# Helical minibinder against a gntR-type HTH domain: mutation results

The binder covers a largely oily surface on the target, built mainly from helices and edged with charged and polar side chains. The target is an HTH gntR-type domain-containing protein from Bacteroidota. The binder is a 94-residue, three-helix minibinder. Structures and outcomes alike are computed, not measured: a structure prediction model supplies the effects described, and real binding may differ.

Target sequence: MDFKTNKPIYQQIVDFCFSKILTHEWTADERIVSVRELSTQLAVNSRTVLKAYEYLQAEDIIYPERGMGFYLSKDAMKKVMKIQKKEFFENQLADLFNIMDLLGISMDEITERYNKLKNSSS

Starting binder sequence: DEEEEEEEEEAEEIAFYEGLYEYREYLAEGFENNPELKEKIENIIVANFELLEEFEKASGEDAPFIMIRFEENLSILRRLLRRLVELEAEREAQ

Folding the sequences together gives this model.
Amino acid sequence: MDFKTNKPIYQQIVDFCFSKILTHEWTADERIVSVRELSTQLAVNSRTVLKAYEYLQAEDIIYPERGMGFYLSKDAMKKVMKIQKKEFFENQLADLFNIMDLLGISMDEITERYNKLKNSSS
Amino acid sequence: DEEEEEEEEEAEEIAFYEGLYEYREYLAEGFENNPELKEKIENIIVANFELLEEFEKASGEDAPFIMIRFEENLSILRRLLRRLVELEAEREAQ
Repeated sequence: MDFKTNKPIYQQIVDFCFSKILTHEWTADERIVSVRELSTQLAVNSRTVLKAYEYLQAEDIIYPERGMGFYLSKDAMKKVMKIQKKEFFENQLADLFNIMDLLGISMDEITERYNKLKNSSS
Repeated sequence: DEEEEEEEEEAEEIAFYEGLYEYREYLAEGFENNPELKEKIENIIVANFELLEEFEKASGEDAPFIMIRFEENLSILRRLLRRLVELEAEREAQ
């Protein structure tokens, strides 16, 4: 996995885990890759992987089993979707509104243009 | 240091929007003075509202692709905003 420089490495590991959950590569109530295994696979310090897993555990996306490792929670998909929707609405959508504000574009103007596009394609 | 990296990245993002905000009047005038870019920008904004509607109905598997497309459009919009400022600055320098 090639890490980008525009966000913390531990957050990029969280995004990697979200991808595995959303694509069903990780299955509810099954063991996921260990901190050590993932650290080796991604060539990342195990403390950074642990920080990512601590985040996932705090969100109840994964859970530990004594002597067995970490397991994917039954509700992991629902929780990941909730987190991603929150991130989308708070960051990406907010950026769109900031751009509109900088340009002086109102929602009324966008709604009018949207309606023209739908009518012209019919 | 991860905490220091996060603070630098956040500061860079704030500086980007503060820079555009300080040129807000140029941006607004550039927007009105360049109708081809204005139409392109408005169409991309509309496209992102269409993606928002799709996102609200999307399955867990589809949602990440919609988010990626939304972000790609935001990246295009940011570049076009910079272009508008450049064009208006050149116009006023004439």

On the target, F88, F89, L93, L96, M100, L102, L103 and I110 supply most of the oily surface. Q84, K85, Q92, D95 and R113 add polar or charged groups. In the starting binder, helix 1 reaches L102 and L103, helix 2 runs from R113 to F88, and helix 3 spans L22 to L103. This starting binder is the first parent sequence.

## 1. N43G/I45S/E50L

All three mutations fall on binder helix 2. In the parent sequence, N43 hydrogen-bonds to target R113, I45 sits against L96, M100 and I110, and E50 lies along Y114. Benchmarked against the parent sequence, the candidate is predicted to rank lower for binding, and the parent stays. G43 and S45 keep only glancing contacts, while L50 still meets Y114. A likely reason is that small, polar serine fills the oily pocket around I45 poorly, though the three changes are not separated.

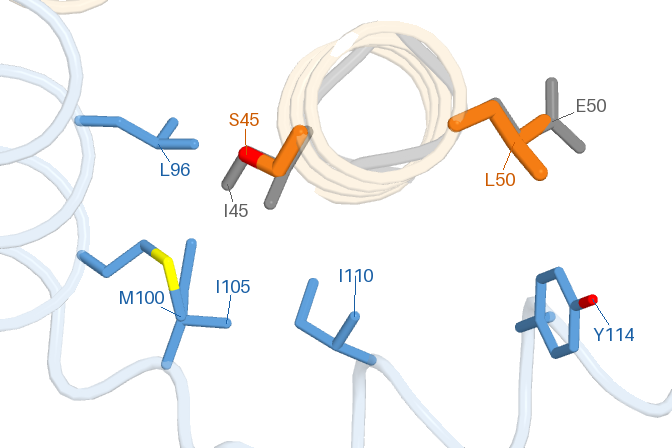
Close-up of I45S and E50L, with old side chains in gray, new ones in orange and target residues L96, M100, I105, I110 and Y114 in blue. Each close-up shows one of several predicted models, with close polar atoms joined by dashes; the discussion ignores those that don't recur across predictions.

## 2. E6D/E9L/L20P

These mutations lie on binder helix 1. E6 grazes target P8 and Y10, E9 has no lasting contact, and L20 only brushes L102. The short version for E6D/E9L/L20P: likely no change in binding, so the parent sequence is kept. None of the new side chains holds a lasting target contact, and neighboring Y21 loses L102. The likely reason is that these positions contribute little to begin with.

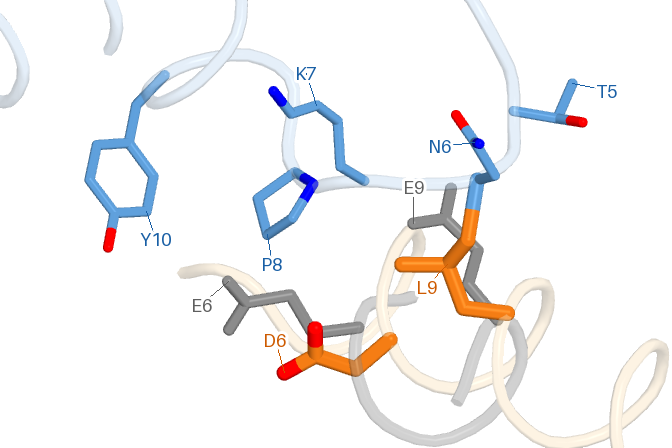
Close-up of E9L and E6D near target residues T5, N6, K7, P8 and Y10.

## 3. F31L/E42L/G60E

Binder F31 on helix 1 touches target L103 and I105. E42 on helix 2 forms a salt bridge with R113, and loop residue G60 grazes L22 and M81. F31L/E42L/G60E is predicted to be neutral for binding, and the parent sequence stands. L31 keeps both oily contacts. L42 gives up its charge pairing but gains I105, while E39 forms a new salt bridge with R113. That replacement may offset the loss at E42.

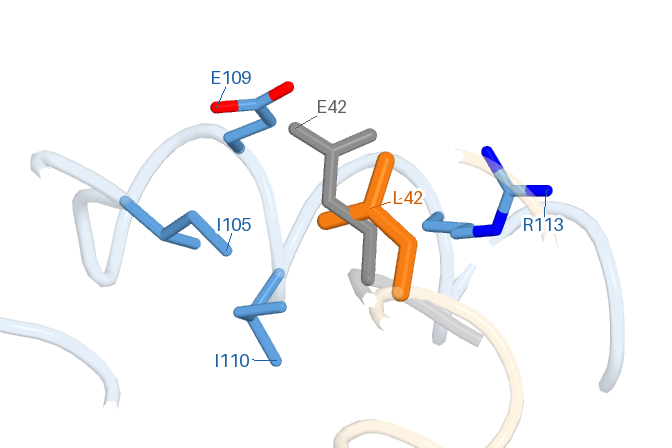
Close-up of E42L near target residues I105, E109, I110 and R113.

## 4. A28R/N43D/M67R

Binder A28 on helix 1 has no lasting target contact. N43 hydrogen-bonds to R113, and M67 on helix 3 lies against Q84 and F88, with its backbone hydrogen-bonded to Q92. Benchmarked against the parent sequence, the candidate is predicted to rank higher for binding and becomes the new parent. R28 hydrogen-bonds to the target backbone at D101 and L102, D43 forms a salt bridge with R113, and R67 hydrogen-bonds to Q84 and Q92. The added polar and charged pairings plausibly help, but the gain cannot be assigned to one mutation.

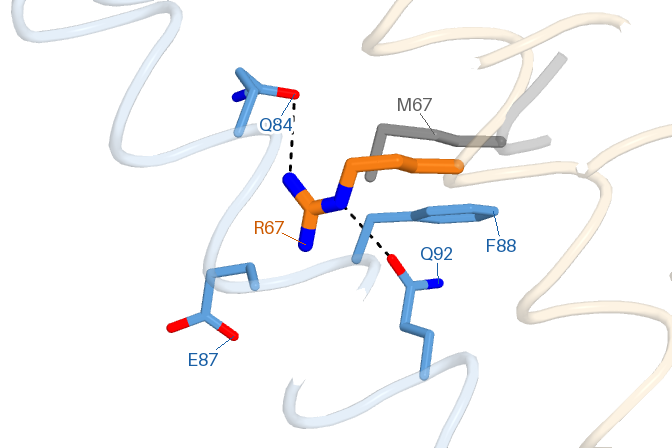
Close-up of M67R near target residues Q84, E87, F88 and Q92.

## 5. R24T/L52A/P64L

Binder R24 grazes target L102, L52 meets F88, F89 and L93, and P64 at helix 3 touches L22. The short version for R24T/L52A/P64L: likely better binding, and the candidate becomes the parent sequence. T24 still grazes L102, and A52 retains only F88. L64 covers S19 as well as L22. The extra oily contact from leucine may contribute, but the mutations are not tested apart, and the loss of contacts at A52 does not explain a gain.

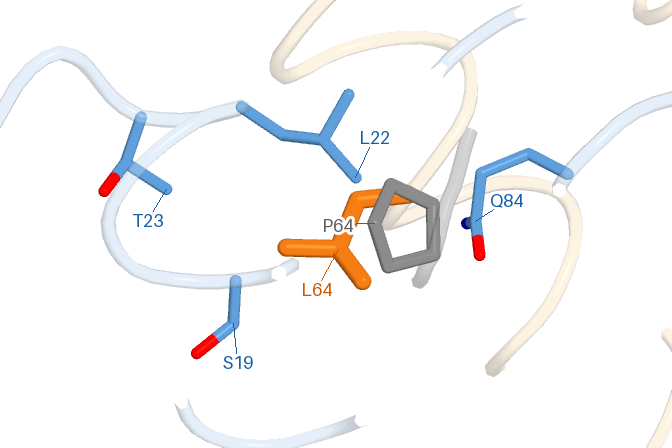
Close-up of P64L near target residues S19, L22, T23 and Q84.

## 6. E9A/E42L/E50M

Binder E9 has no lasting target contact. E42 pairs with R113 through a salt bridge, and E50 lies along Y114. E9A/E42L/E50M is predicted to be neutral for binding, leaving the parent sequence in place. A9 grazes T5 and N6, L42 touches I105 and R113, and M50 reaches L117 as well as Y114. Acidic E39 and D43 still pair with R113, which may be why losing the charge at E42 costs little.

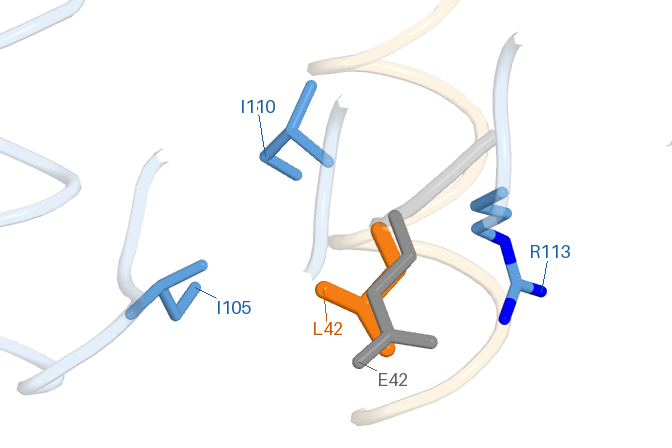
Close-up of E42L near target residues I105, I110 and R113.

## 7. Y17L/F55W/S59K

Binder Y17 on helix 1 touches target I99. F55 on helix 2 covers K85, F88 and F89, and loop residue S59 meets M81. Benchmarked against the parent sequence, the candidate is predicted to rank far lower for binding, and it is not carried forward. L17 loses its lasting contact and K59 only grazes M81. W55 keeps its old contacts and adds Q84, yet L64 loses both S19 and L22. The bulkier tryptophan may disturb this neighborhood, but the trial does not isolate it.

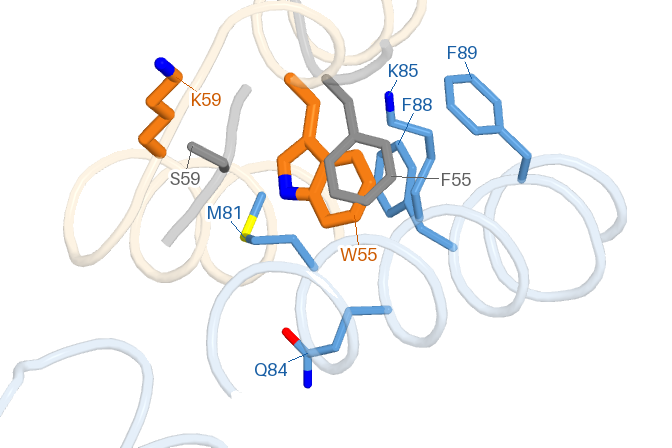
Close-up of F55W and S59K near target residues M81, Q84, K85, F88 and F89.

## 8. E42L/D43N/R67M

Binder E42 and D43 both form salt bridges with target R113. R67 hydrogen-bonds to Q84 and Q92 and forms a salt bridge with E87. The short version for E42L/D43N/R67M: likely no change in predicted binding, so the parent sequence is retained. L42 touches I105 and R113, N43 only grazes R113, and M67 keeps just Q84. E39 still pairs with R113, and the backbones of E56 and A58 gain hydrogen bonds to K85. These contacts may compensate for the lost charges.

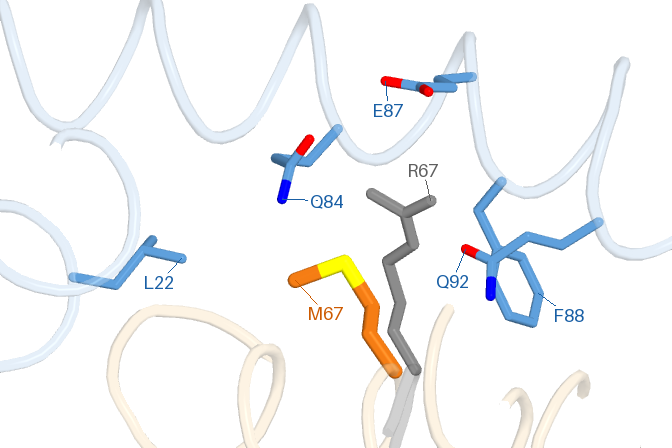
Close-up of R67M near target residues L22, Q84, E87, F88 and Q92.

## 9. V46I/L64P/L81M

Binder V46 touches target I110, R113 and Y114. L64 covers S19 and L22, and L81 on helix 3 meets I99 and L103. V46I/L64P/L81M is predicted to be unfavorable for binding, and the parent sequence stays. I46 keeps all its contacts, P64 only grazes L22, and M81 trades L103 for L102. Contacts also disappear at L20, E61 and L74. The smaller oily reach of P64 is a plausible contributor, not a proven cause.

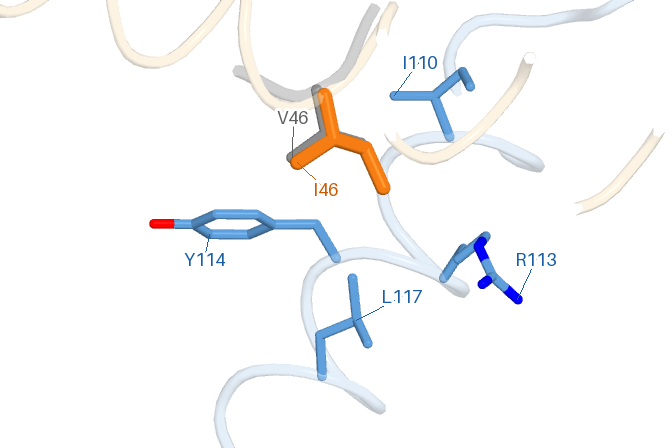
Close-up of V46I near target residues I110, R113, Y114 and L117.

## 10. I41V/A52V/L77A

Binder I41 grazes target L103, A52 touches F88, and L77 on helix 3 lies against I99. Benchmarked against the parent sequence, the candidate is predicted to rank equally for binding, and the parent is kept. V41 and V52 preserve the earlier contacts, while A77 only grazes I99. The first two swaps exchange one oily side chain for another, which probably explains their mildness. The L77 contact appears to matter little here.

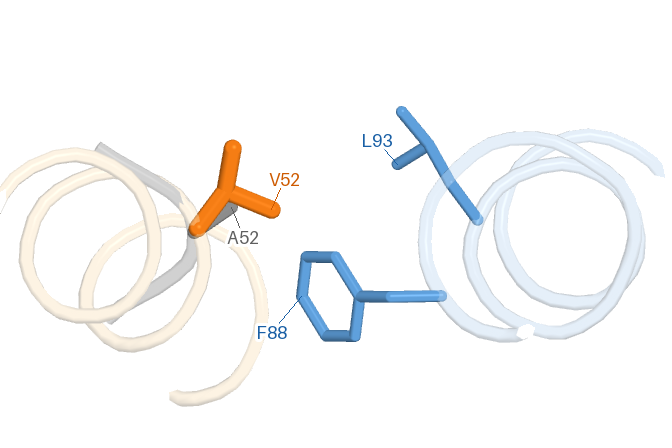
Close-up of A52V near target residues F88 and L93.

## 11. L20K/L27W/L64G

Binder L20 touches target L102, L27 covers L102 and L103, and L64 meets S19 and L22. The short version for L20K/L27W/L64G: likely much worse binding, so the parent sequence remains. K20 still reaches L102, W27 loses L103, and G64 only grazes L22 and Q84. R67 also loses its hydrogen bond to Q84. Glycine has no side chain to cover the oily patch, which likely contributes, though W27 and K20 may share the cost.

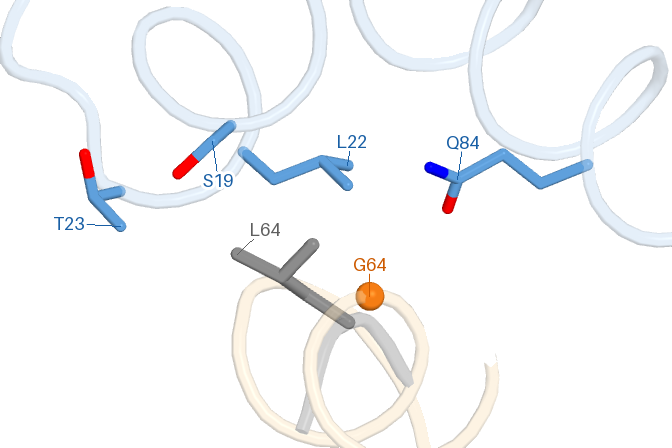
Close-up of L64G near target residues S19, L22, T23 and Q84.

## 12. L20F/N48D/L64I

Binder L20 touches target L102, N48 on helix 2 meets L96, and L64 covers S19 and L22. L20F/N48D/L64I is predicted to be unfavorable for binding, and the parent sequence is not replaced. F20 and D48 hold their earlier contacts, while I64 exchanges S19 for F18 and keeps L22. F55 additionally reaches Q84. The contacts do not clearly explain the drop; a negative charge beside oily L96 is one possibility.

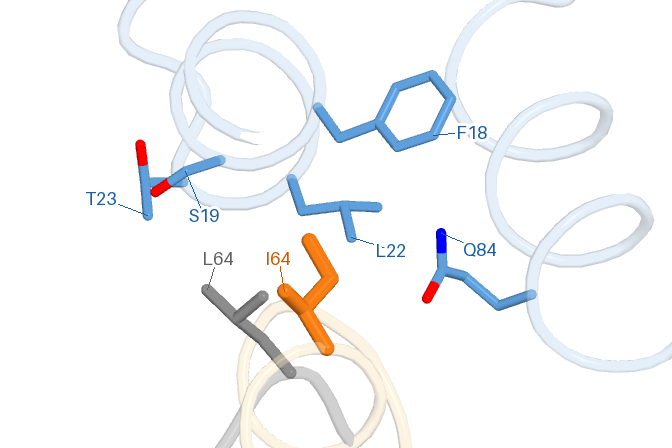
Close-up of L64I near target residues F18, S19, L22, T23 and Q84.

## 13. E56M/A63L/F70E

Binder E56 on helix 2 touches target F89, A63 on helix 3 meets M81, and F70 covers F88, Q92, L93 and L96. Benchmarked against the parent sequence, the candidate is predicted to rank far lower for binding, and the parent stays. E70 loses L93 and L96, M56 shifts to K85, and L63 still meets M81. F55 also loses F89. Placing a charged side chain against this oily surface is the likeliest problem, although three mutations change together.

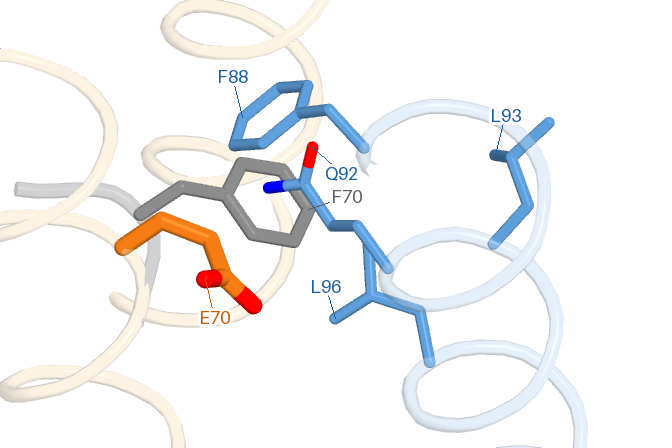
Close-up of F70E near target residues F88, Q92, L93 and L96.

## 14. Y21D/K57E/R67M

Binder Y21 touches target L102 and K57 has no lasting contact. R67 pairs with E87 and hydrogen-bonds to Q84 and Q92. The short version for Y21D/K57E/R67M: likely no change in predicted binding, with the parent sequence retained. D21 and E57 make no lasting contact. M67 keeps Q84 and its backbone hydrogen bond to Q92. L20 also loses L102, and E42 loses its salt bridge with R113. The interface seems to tolerate these losses, perhaps because its larger oily contacts remain.

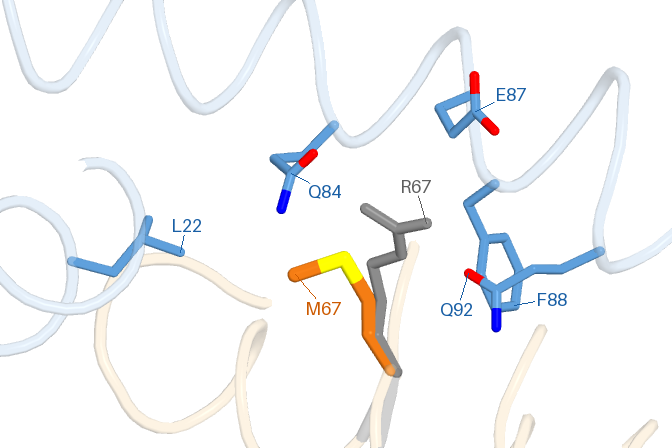
Close-up of R67M near target residues L22, Q84, E87, F88 and Q92.

## 15. L20E/E50L/R67M

Binder L20 touches target L102, E50 lies along Y114, and R67 engages Q84, E87, F88 and Q92. L20E/E50L/R67M is predicted to be neutral for binding, so the parent sequence holds. E20 makes no lasting contact and Y21 loses L102 as well. L50 still meets Y114, and M67 retains Q84 and the backbone hydrogen bond to Q92. Contact with L102 from L20 and Y21 therefore looks dispensable in this model.

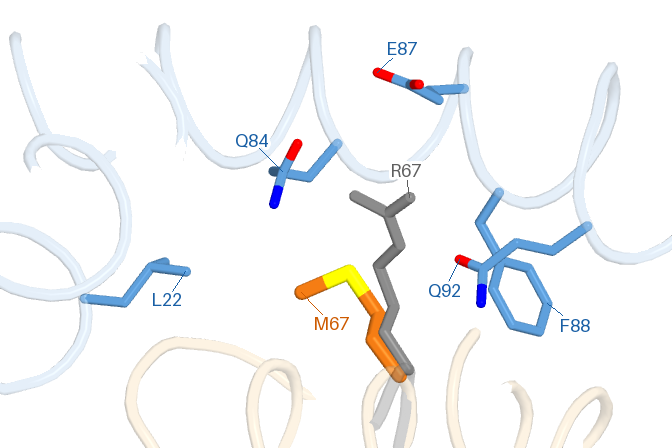
Close-up of R67M near target residues L22, Q84, E87, F88 and Q92.

## 16. L27V/E42Q/A58W

Binder L27 covers target L102 and L103, E42 forms a salt bridge with R113, and loop residue A58 grazes M81 and K85. Benchmarked against the parent sequence, the candidate is predicted to rank lower for binding, and it is not adopted. V27 loses L102, Q42 touches R113 without a charge pairing, and W58 makes no lasting contact. E39 loses its salt bridge with R113 too. Weaker charge pairing at R113 may contribute, alongside the shorter side chain at V27.

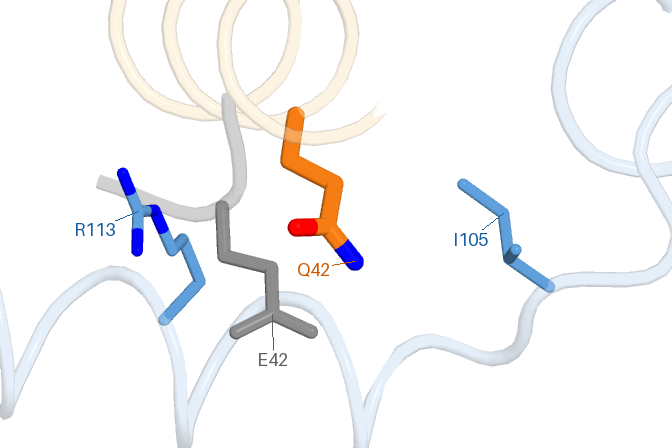
Close-up of E42Q near target residues I105 and R113.

## Overall best design

The overall best is the candidate from trial 5, which carries A28R/N43D/M67R and R24T/L52A/P64L. It is predicted to rank far better than the starting binder.

Final binder sequence: DEEEEEEEEEAEEIAFYEGLYEYTEYLREGFENNPELKEKIEDIIVANFELAEEFEKASGEDALFIRIRFEENLSILRRLLRRLVELEAEREAQ

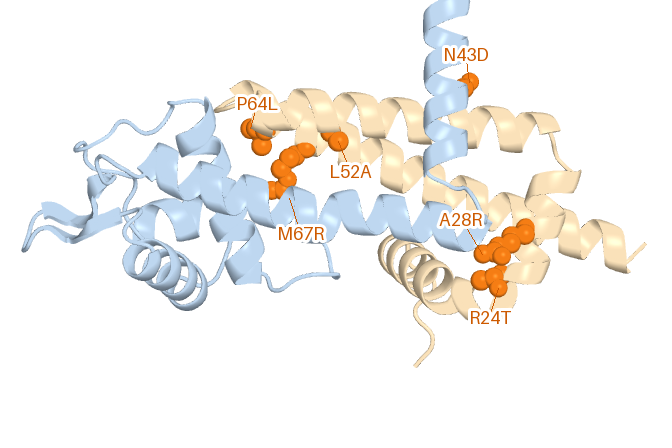
The whole final complex, with the target in pale blue, the binder in pale orange and the side chains that differ from the start as orange spheres.

## What this target wants from a binder

The predictions favor a continuous oily face. Binder I45, F49, F55 and F70 cover the target surface from F88 to I110, and L27, F31, L74 and L81 extend it. Polar or charged replacements at I45 and F70 appear only in candidates that rank lower, as do both replacements of L27, but always alongside other mutations. F31L is tolerated.

Position 64 favors leucine: proline, glycine and isoleucine each appear in lower-ranked candidates, again in company. Near R113, acidic side chains suit the target's positive charge. No single one looks essential, since E42L is neutral in three combinations where E39 still pairs with R113.

R28 offers hydrogen bonds to the target backbone, but its own effect is untested. R67 makes many polar contacts, yet methionine there is neutral three times. Positions 20, 21 and 50 tolerate some changes, although lysine and phenylalanine at 20 occur in lower-ranked sets. The main things to avoid are charge within the oily face and lost side-chain cover near L22.